The target was a bacterial pyrimidine/purine nucleoside phosphorylase.

Target sequence: MSEPTSTYANVTLDPRANVYFDGKCVSHNFHLADGTRKSAGVILPATLNFGTVAPEVMELHSGACRVRLAGGEDWTSYGAGDSFSVPGDSSFDIEVTEAVSYVCHYG

Starting antibody Fv, with VH and VL each numbered sequentially: VH: EVKLEESGGGLVQPGGSMKLSCVASGFKVNKYNINWVRQSPEKGLEWVAEIASENYQEGTHYAESVKGRFTISRDDSKSSVYLQMNNLRPEDTGIYYCTRSADPQATYWGQGTLVTVSA VL: DIVLTQSPASLAVSLGQRATISCRASESLDFVGKSYLNWFQQKPGQPPKLLIYSAKSRASGVPARFSGSGSGTDFSLNIHPMEEDDIAMYFCQQMLSAFKTFGGGTKLEIK

All structures and effects on binding described here were predicted by computer rather than measured.

In the first round, VH S101A and VL L96V were introduced together, and the pair registered as a large gain in predicted affinity. In CDR-H3, alanine packed against target D89 just as serine had, without the hydroxyl group. In CDR-L3, leucine had rested on target G107, whereas the shorter valine only grazed G107 and P55. Nearby, VL Y36 picked up a contact with target P87, while VH E50 lost its packing on target V53 and VH N55 lost a hydrogen bond to target N49. Smaller side chains may have let the loops settle more comfortably, but these contacts did not account for so large a gain. Both substitutions entered the parent sequence, the best design so far and the basis for the next round.

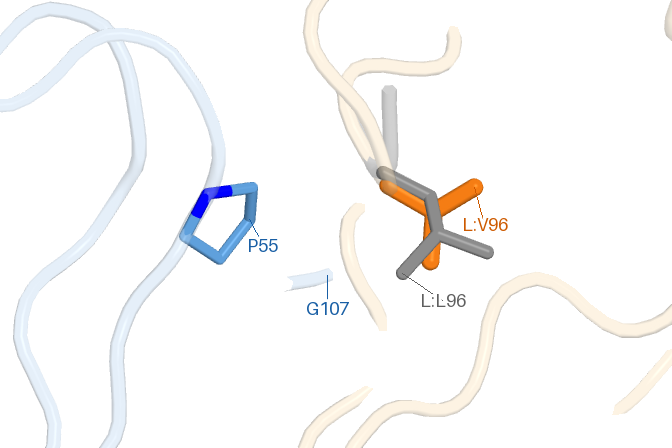
VL L96V is shown beside target P55 and G107, with the old side chain in gray, the new one in orange and target residues in blue. Each close-up shows one of several predicted models, with close polar atoms joined by dashes; a bond that most other predictions lack is treated as absent in the text.

With VL M95A, the predicted interface was worse than that of the parent sequence. This CDR-L3 methionine had packed against target D89, but alanine made only a faint contact with target P55. Although VH N55 regained a hydrogen bond to target N49, VH N35 lost its bond to target D89, and VL K34 and Y36 came off target S85 and P87, respectively. The long, flexible methionine probably filled space beside the aspartate and helped seat the neighboring loops. It was retained.

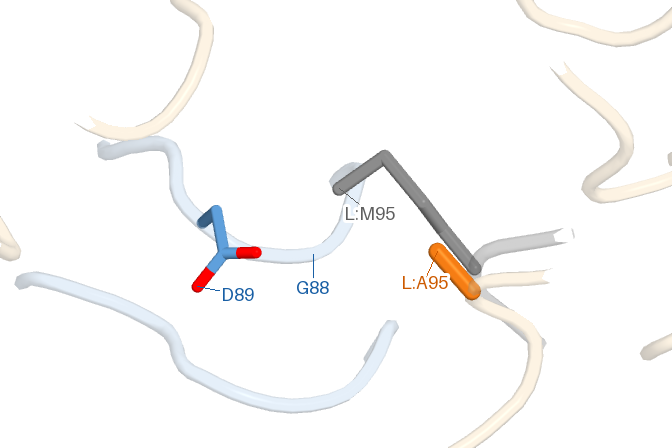
VL M95A is shown with target G88 and D89.

According to the structural model, the next substitution, VL K34T, left binding essentially unaffected. The CDR-L1 lysine had lain against target S85, while the shorter threonine made no consistent contact. That packing therefore seemed to contribute little, and the parent sequence stayed as it was.

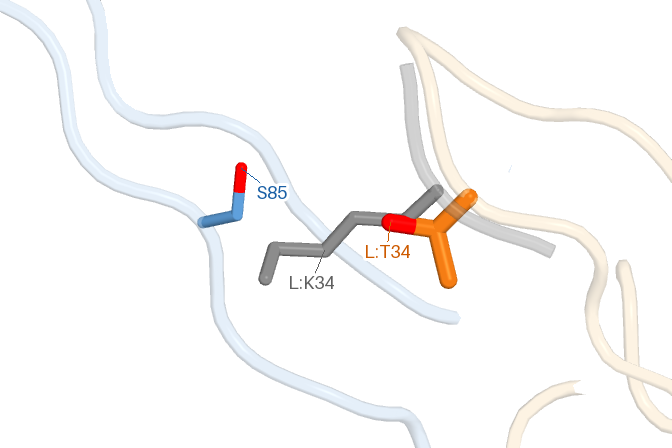
VL K34T is shown with target S85.

Round four combined VH D103N, VH P104M and VL M95Y, and there was reason to expect much weaker binding. In CDR-H3, VH D103 had packed on target A70 and G71, but asparagine only brushed target D89 and S90. Methionine at VH 104 lost even the light contacts that proline had made. Tyrosine at VL 95 gave up close packing on target D89, as did VH N33, and VH N35 lost its hydrogen bond to that residue. New packing by VH E50 and N55 evidently did not compensate. As in round two, the damage coincided with a looser hold on target D89, although no single substitution could be blamed. None was kept.

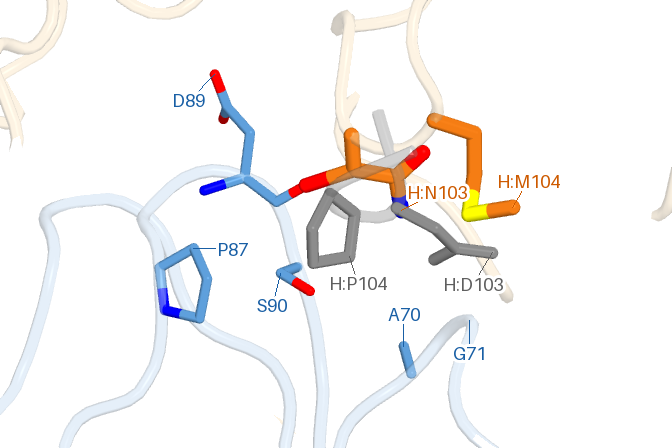
VH D103N and P104M are shown with target A70, G71, P87, D89 and S90.

When VH A102K, VL Y36M and VL M95Y were introduced into the parent sequence, predicted binding was greatly weakened. The variant could not be placed reliably on the target, so only the old contacts were informative. VH A102 had sat lightly against target G88 and D89, VL Y36 had packed on target P55 and P87, and VL M95 had packed on target D89. Aromatic rings stack well against proline, so losing the CDR-L1 tyrosine may have been costly. VL M95Y had also now appeared in two poor combinations, which was suggestive but not conclusive. The variant was discarded.

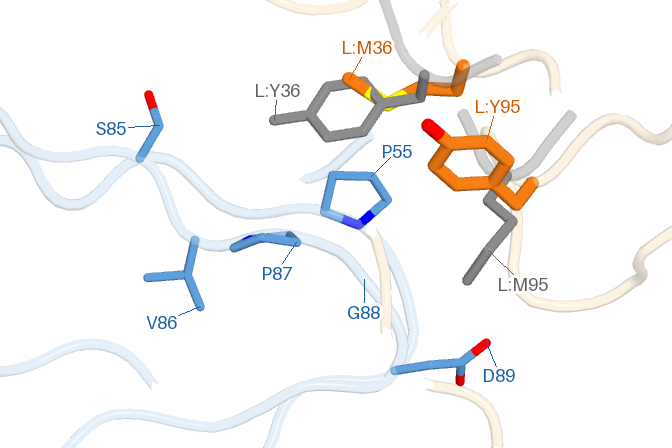
VL Y36M and M95Y are shown with target P55, S85, V86, P87, G88 and D89.

The combination of VH N55M, VH Y56M and VL S97I was flagged as a large loss of predicted affinity. Again, no dependable binding pose emerged. In CDR-H2 of the parent sequence, VH N55 had packed on target F21 and hydrogen-bonded to the backbone of target N49, while VH Y56 had covered target T52 and V53. VL S97 had only skimmed target A54, P55 and G107. Methionine cannot reproduce the hydrogen bonding of an asparagine side chain, and isoleucine may have crowded CDR-L3, but these remained conjectures. The parent sequence was unchanged.

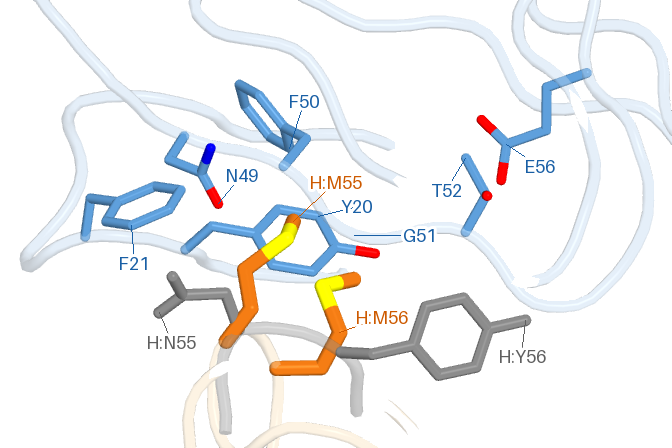
VH Y56M and N55M, laid onto the pose of the parent sequence, are shown with target Y20, F21, N49, F50, G51, T52 and E56.

For VH Y56P alone, the modelled interface was better than that of the parent sequence. Where tyrosine had rested on target T52 and V53, proline packed against the aromatic target residues Y20, F21 and F50. The adjacent VH N55 gained a backbone-to-backbone hydrogen bond with target G51, and VH P104 packed on target A70, although VH N33 no longer packed on target D89. Proline offers a compact nonpolar ring and restricts backbone motion, so it plausibly both suited the aromatic patch and shaped CDR-H2 for pairing with the target strand. The substitution was carried forward.

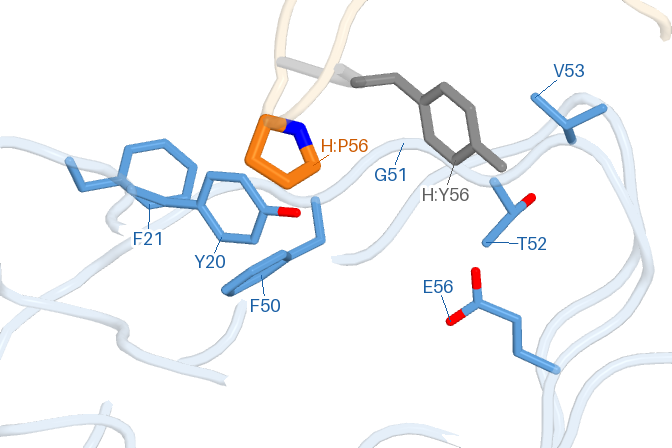
VH Y56P is shown with target Y20, F21, F50, G51, T52, V53 and E56.

Round eight tested VH N55S, VH A102Q and VL K100R, which according to the model left binding about the same. Serine at VH 55 gave up packing on target F21, but kept the hydrogen bonds to target N49 and G51 and added one to the N49 backbone. Glutamine at VH 102 traded slight contacts around target D89 for a slight contact with target A70. In CDR-L3, arginine preserved the lysine's salt bridge to target D89 and also bonded to the backbone of target V53. The extra hydrogen bonds brought no net benefit in this combination, and it was not adopted.

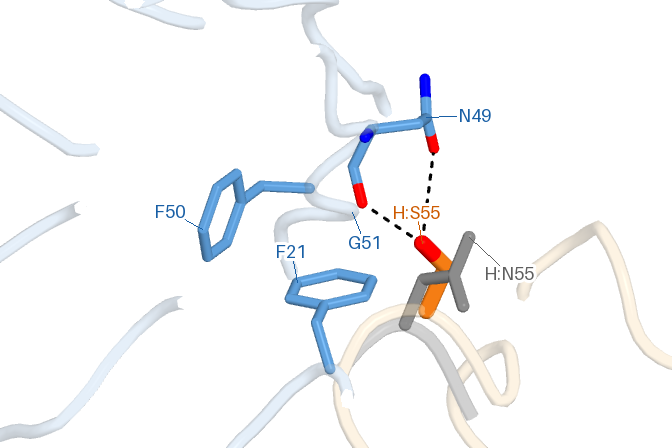
VH N55S is shown with target F21, N49, F50 and G51.

Pairing VH E50M with VL K100R gave reason to expect neither stronger nor weaker binding. The CDR-H2 glutamate had lain close to the like charge of target D89, and methionine removed that charge while packing on target V53. The arginine again linked target D89 and V53. VL M95 gained a contact with target G88, and VH P104 lost its packing on target A70. Relieving an apparent repulsion might have been expected to help, and the contacts did not explain why it had not. The parent sequence was retained.

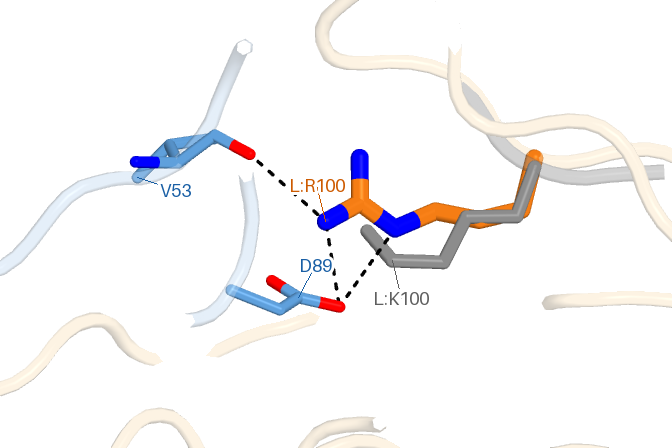
VL K100R is shown with target V53 and D89.

When VH N55S, VL V32G and VL K100R were introduced together, predicted binding improved. The serine and arginine made the same hydrogen bonds and salt bridge as in round eight. In CDR-L1, valine had packed on target V57, whereas glycine formed a backbone hydrogen bond to target S85. Glycine can adopt conformations that a branched residue cannot, which may have let the loop approach this strand. The comparison with round eight pointed toward VL V32G, but that round had also included VH A102Q, and the glycine was never tested alone. All three substitutions joined the parent sequence.

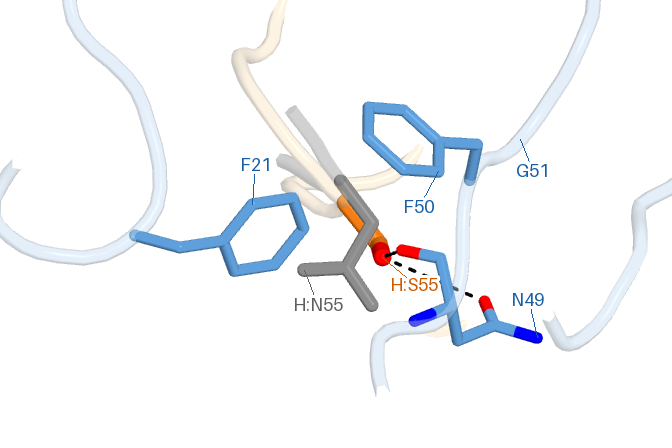
VH N55S is shown with target F21, N49, F50 and G51.

Round eleven brought together VH S55T, VH P56A and VL F31W, and was flagged as a loss of predicted affinity. Threonine at VH 55 packed on target F21 and F50 and bonded to target G51, but lost both hydrogen bonds to target N49. Alanine at VH 56 left the three aromatic residues and packed only on target G51. In CDR-L1, tryptophan covered the same target residues as phenylalanine: P55, E56, V57, H105, Y106 and G107. New contacts from VH Q57 to target Y106, and a salt bridge from VH E58 to target R37, were not enough to offset the changes. Disruption of the serine and proline contacts seemed the likeliest cause, and the variant was dropped.

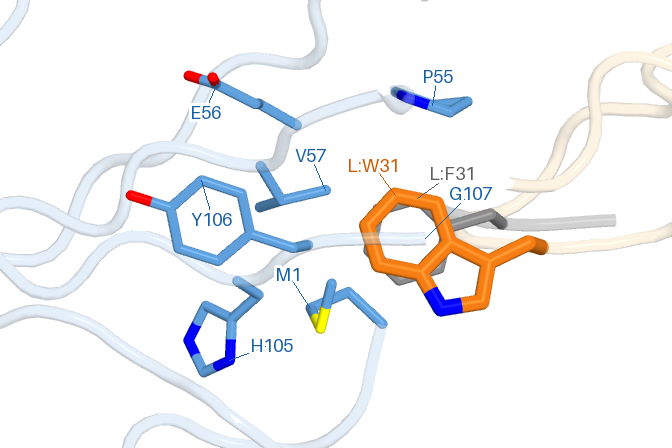
VL F31W is shown with target M1, P55, E56, V57, H105, Y106 and G107.

With VH S55D, A101Y and P104V, the predicted interface was far worse than that of the parent sequence. Aspartate at VH 55 kept only the backbone pairing with target G51. Its charged side chain normally cannot donate a hydrogen bond, and both bonds to target N49 disappeared. Tyrosine at VH 101 still packed on target D89, and valine at VH 104 made only marginal contact, much like proline. The clearest change was thus at VH 55, although its effect was not isolated. None of the three was carried forward.

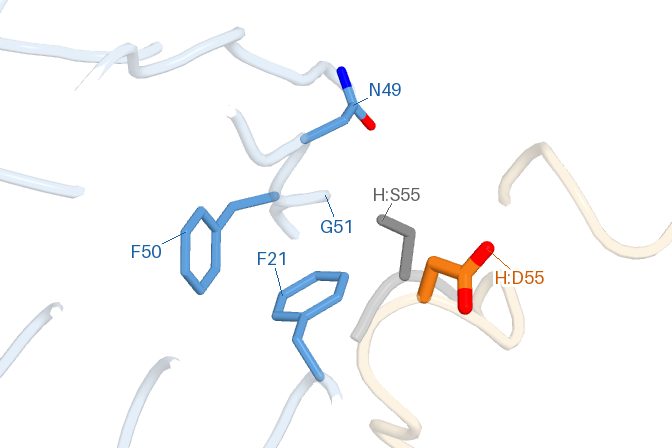
VH S55D is shown with target F21, N49, F50 and G51.

For VH A102Q with P104G, the structural model indicated little change in binding. Glutamine grazed target D89 and S90, hardly more than alanine had, while glycine lost the proline's faint contacts with target A70, G71 and S90. This stretch of CDR-H3 appeared to contribute little directly, and the parent sequence was left alone.

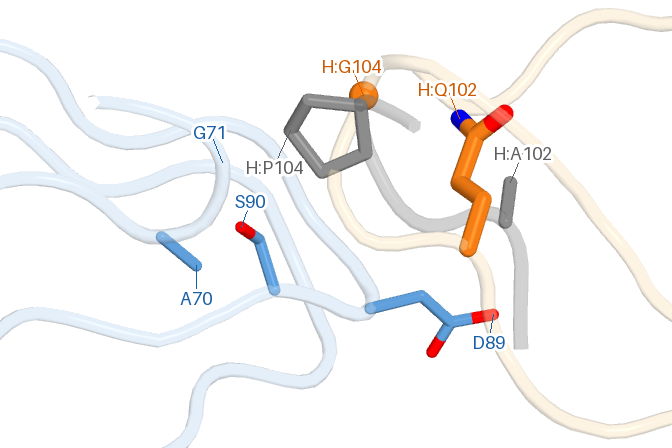
VH P104G and A102Q are shown with target A70, G71, D89 and S90.

VH A101Y and Q105T together were expected to make binding neither stronger nor weaker. Tyrosine packed on target D89 as alanine had, threonine lost a slight contact with target G71, and VH D103 came to rest on target A70 and G71. Because the tyrosine was tolerated here, it was unlikely to have caused the loss in round twelve by itself. Neither substitution was adopted.

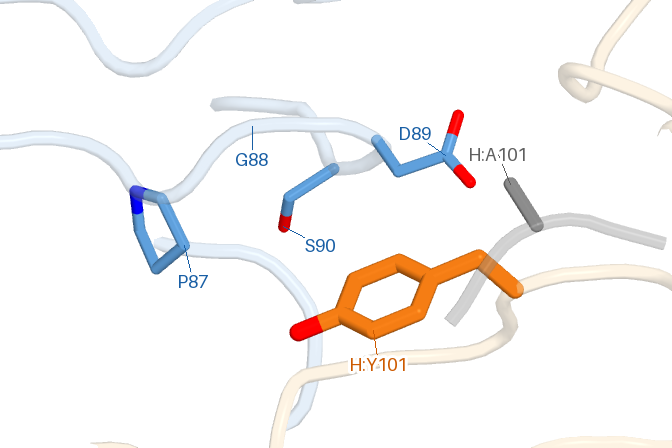
VH A101Y is shown with target P87, G88, D89 and S90.

When VH A102Q, VH P104G and VL F99T were introduced, predicted binding was essentially unchanged. The glutamine made no consistent contact, the glycine brushed target D89 and S90, and VH D103 packed on target A70. Neither phenylalanine nor threonine at VL 99 engaged the target steadily, consistent with an outcome like that of round thirteen. The parent sequence was kept.

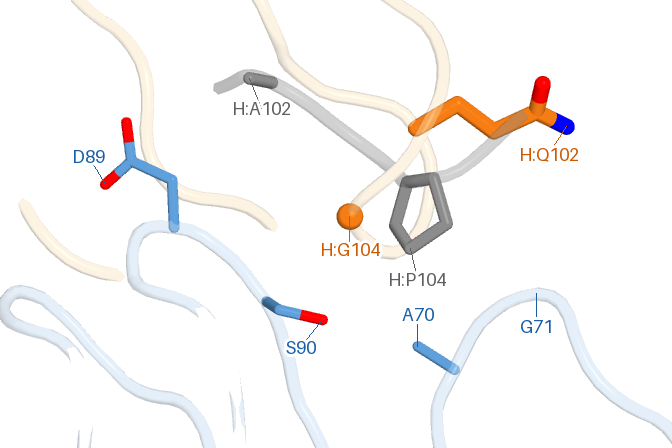
VH P104G and A102Q are shown with target A70, G71, D89 and S90.

The best design overall was the one from round ten, carrying VH N55S, Y56P and S101A and VL V32G, L96V and K100R. Its interface was modelled with confidence, and it was predicted to bind far better than the starting Fv.

Final sequence: VH: EVKLEESGGGLVQPGGSMKLSCVASGFKVNKYNINWVRQSPEKGLEWVAEIASESPQEGTHYAESVKGRFTISRDDSKSSVYLQMNNLRPEDTGIYYCTRAADPQATYWGQGTLVTVSA VL: DIVLTQSPASLAVSLGQRATISCRASESLDFGGKSYLNWFQQKPGQPPKLLIYSAKSRASGVPARFSGSGSGTDFSLNIHPMEEDDIAMYFCQQMVSAFRTFGGGTKLEIK

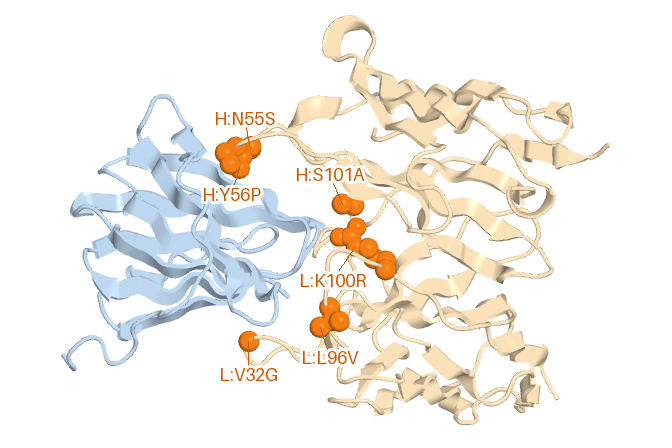
The whole final complex is shown with the target in pale blue, the binder in pale orange and the side chains that differ from the start as orange spheres.

Taken together, the predictions favored a binder that enclosed target D89 with a hydrogen-bonding residue at VH 33, a positive charge at VL 100 and close packing from VH A101 and VL M95. In CDR-H2, they favored proline at VH 56 against target Y20, F21 and F50, preceded by a small polar residue, serine or asparagine, able to bond to target N49 while its backbone paired with target G51. In CDR-L1, the best design kept aromatic rings at VL 31, across target P55 to V57 and H105 to G107, and at VL 36, against target P55 and P87. It also had glycine at VL 32 near target S85 and the shorter valine at VL 96, both of which were supported only in combination.

The clearest change to avoid was shortening VL M95 to alanine. Tyrosine at that position, methionine at VL 36, methionine or alanine at VH 56, and methionine, threonine or aspartate at VH 55 appeared only in unfavorable combinations and so warranted caution. Peripheral positions such as VL 34, VL 99 and VH 102, 104 and 105 tolerated some substitutions but offered no predicted gain.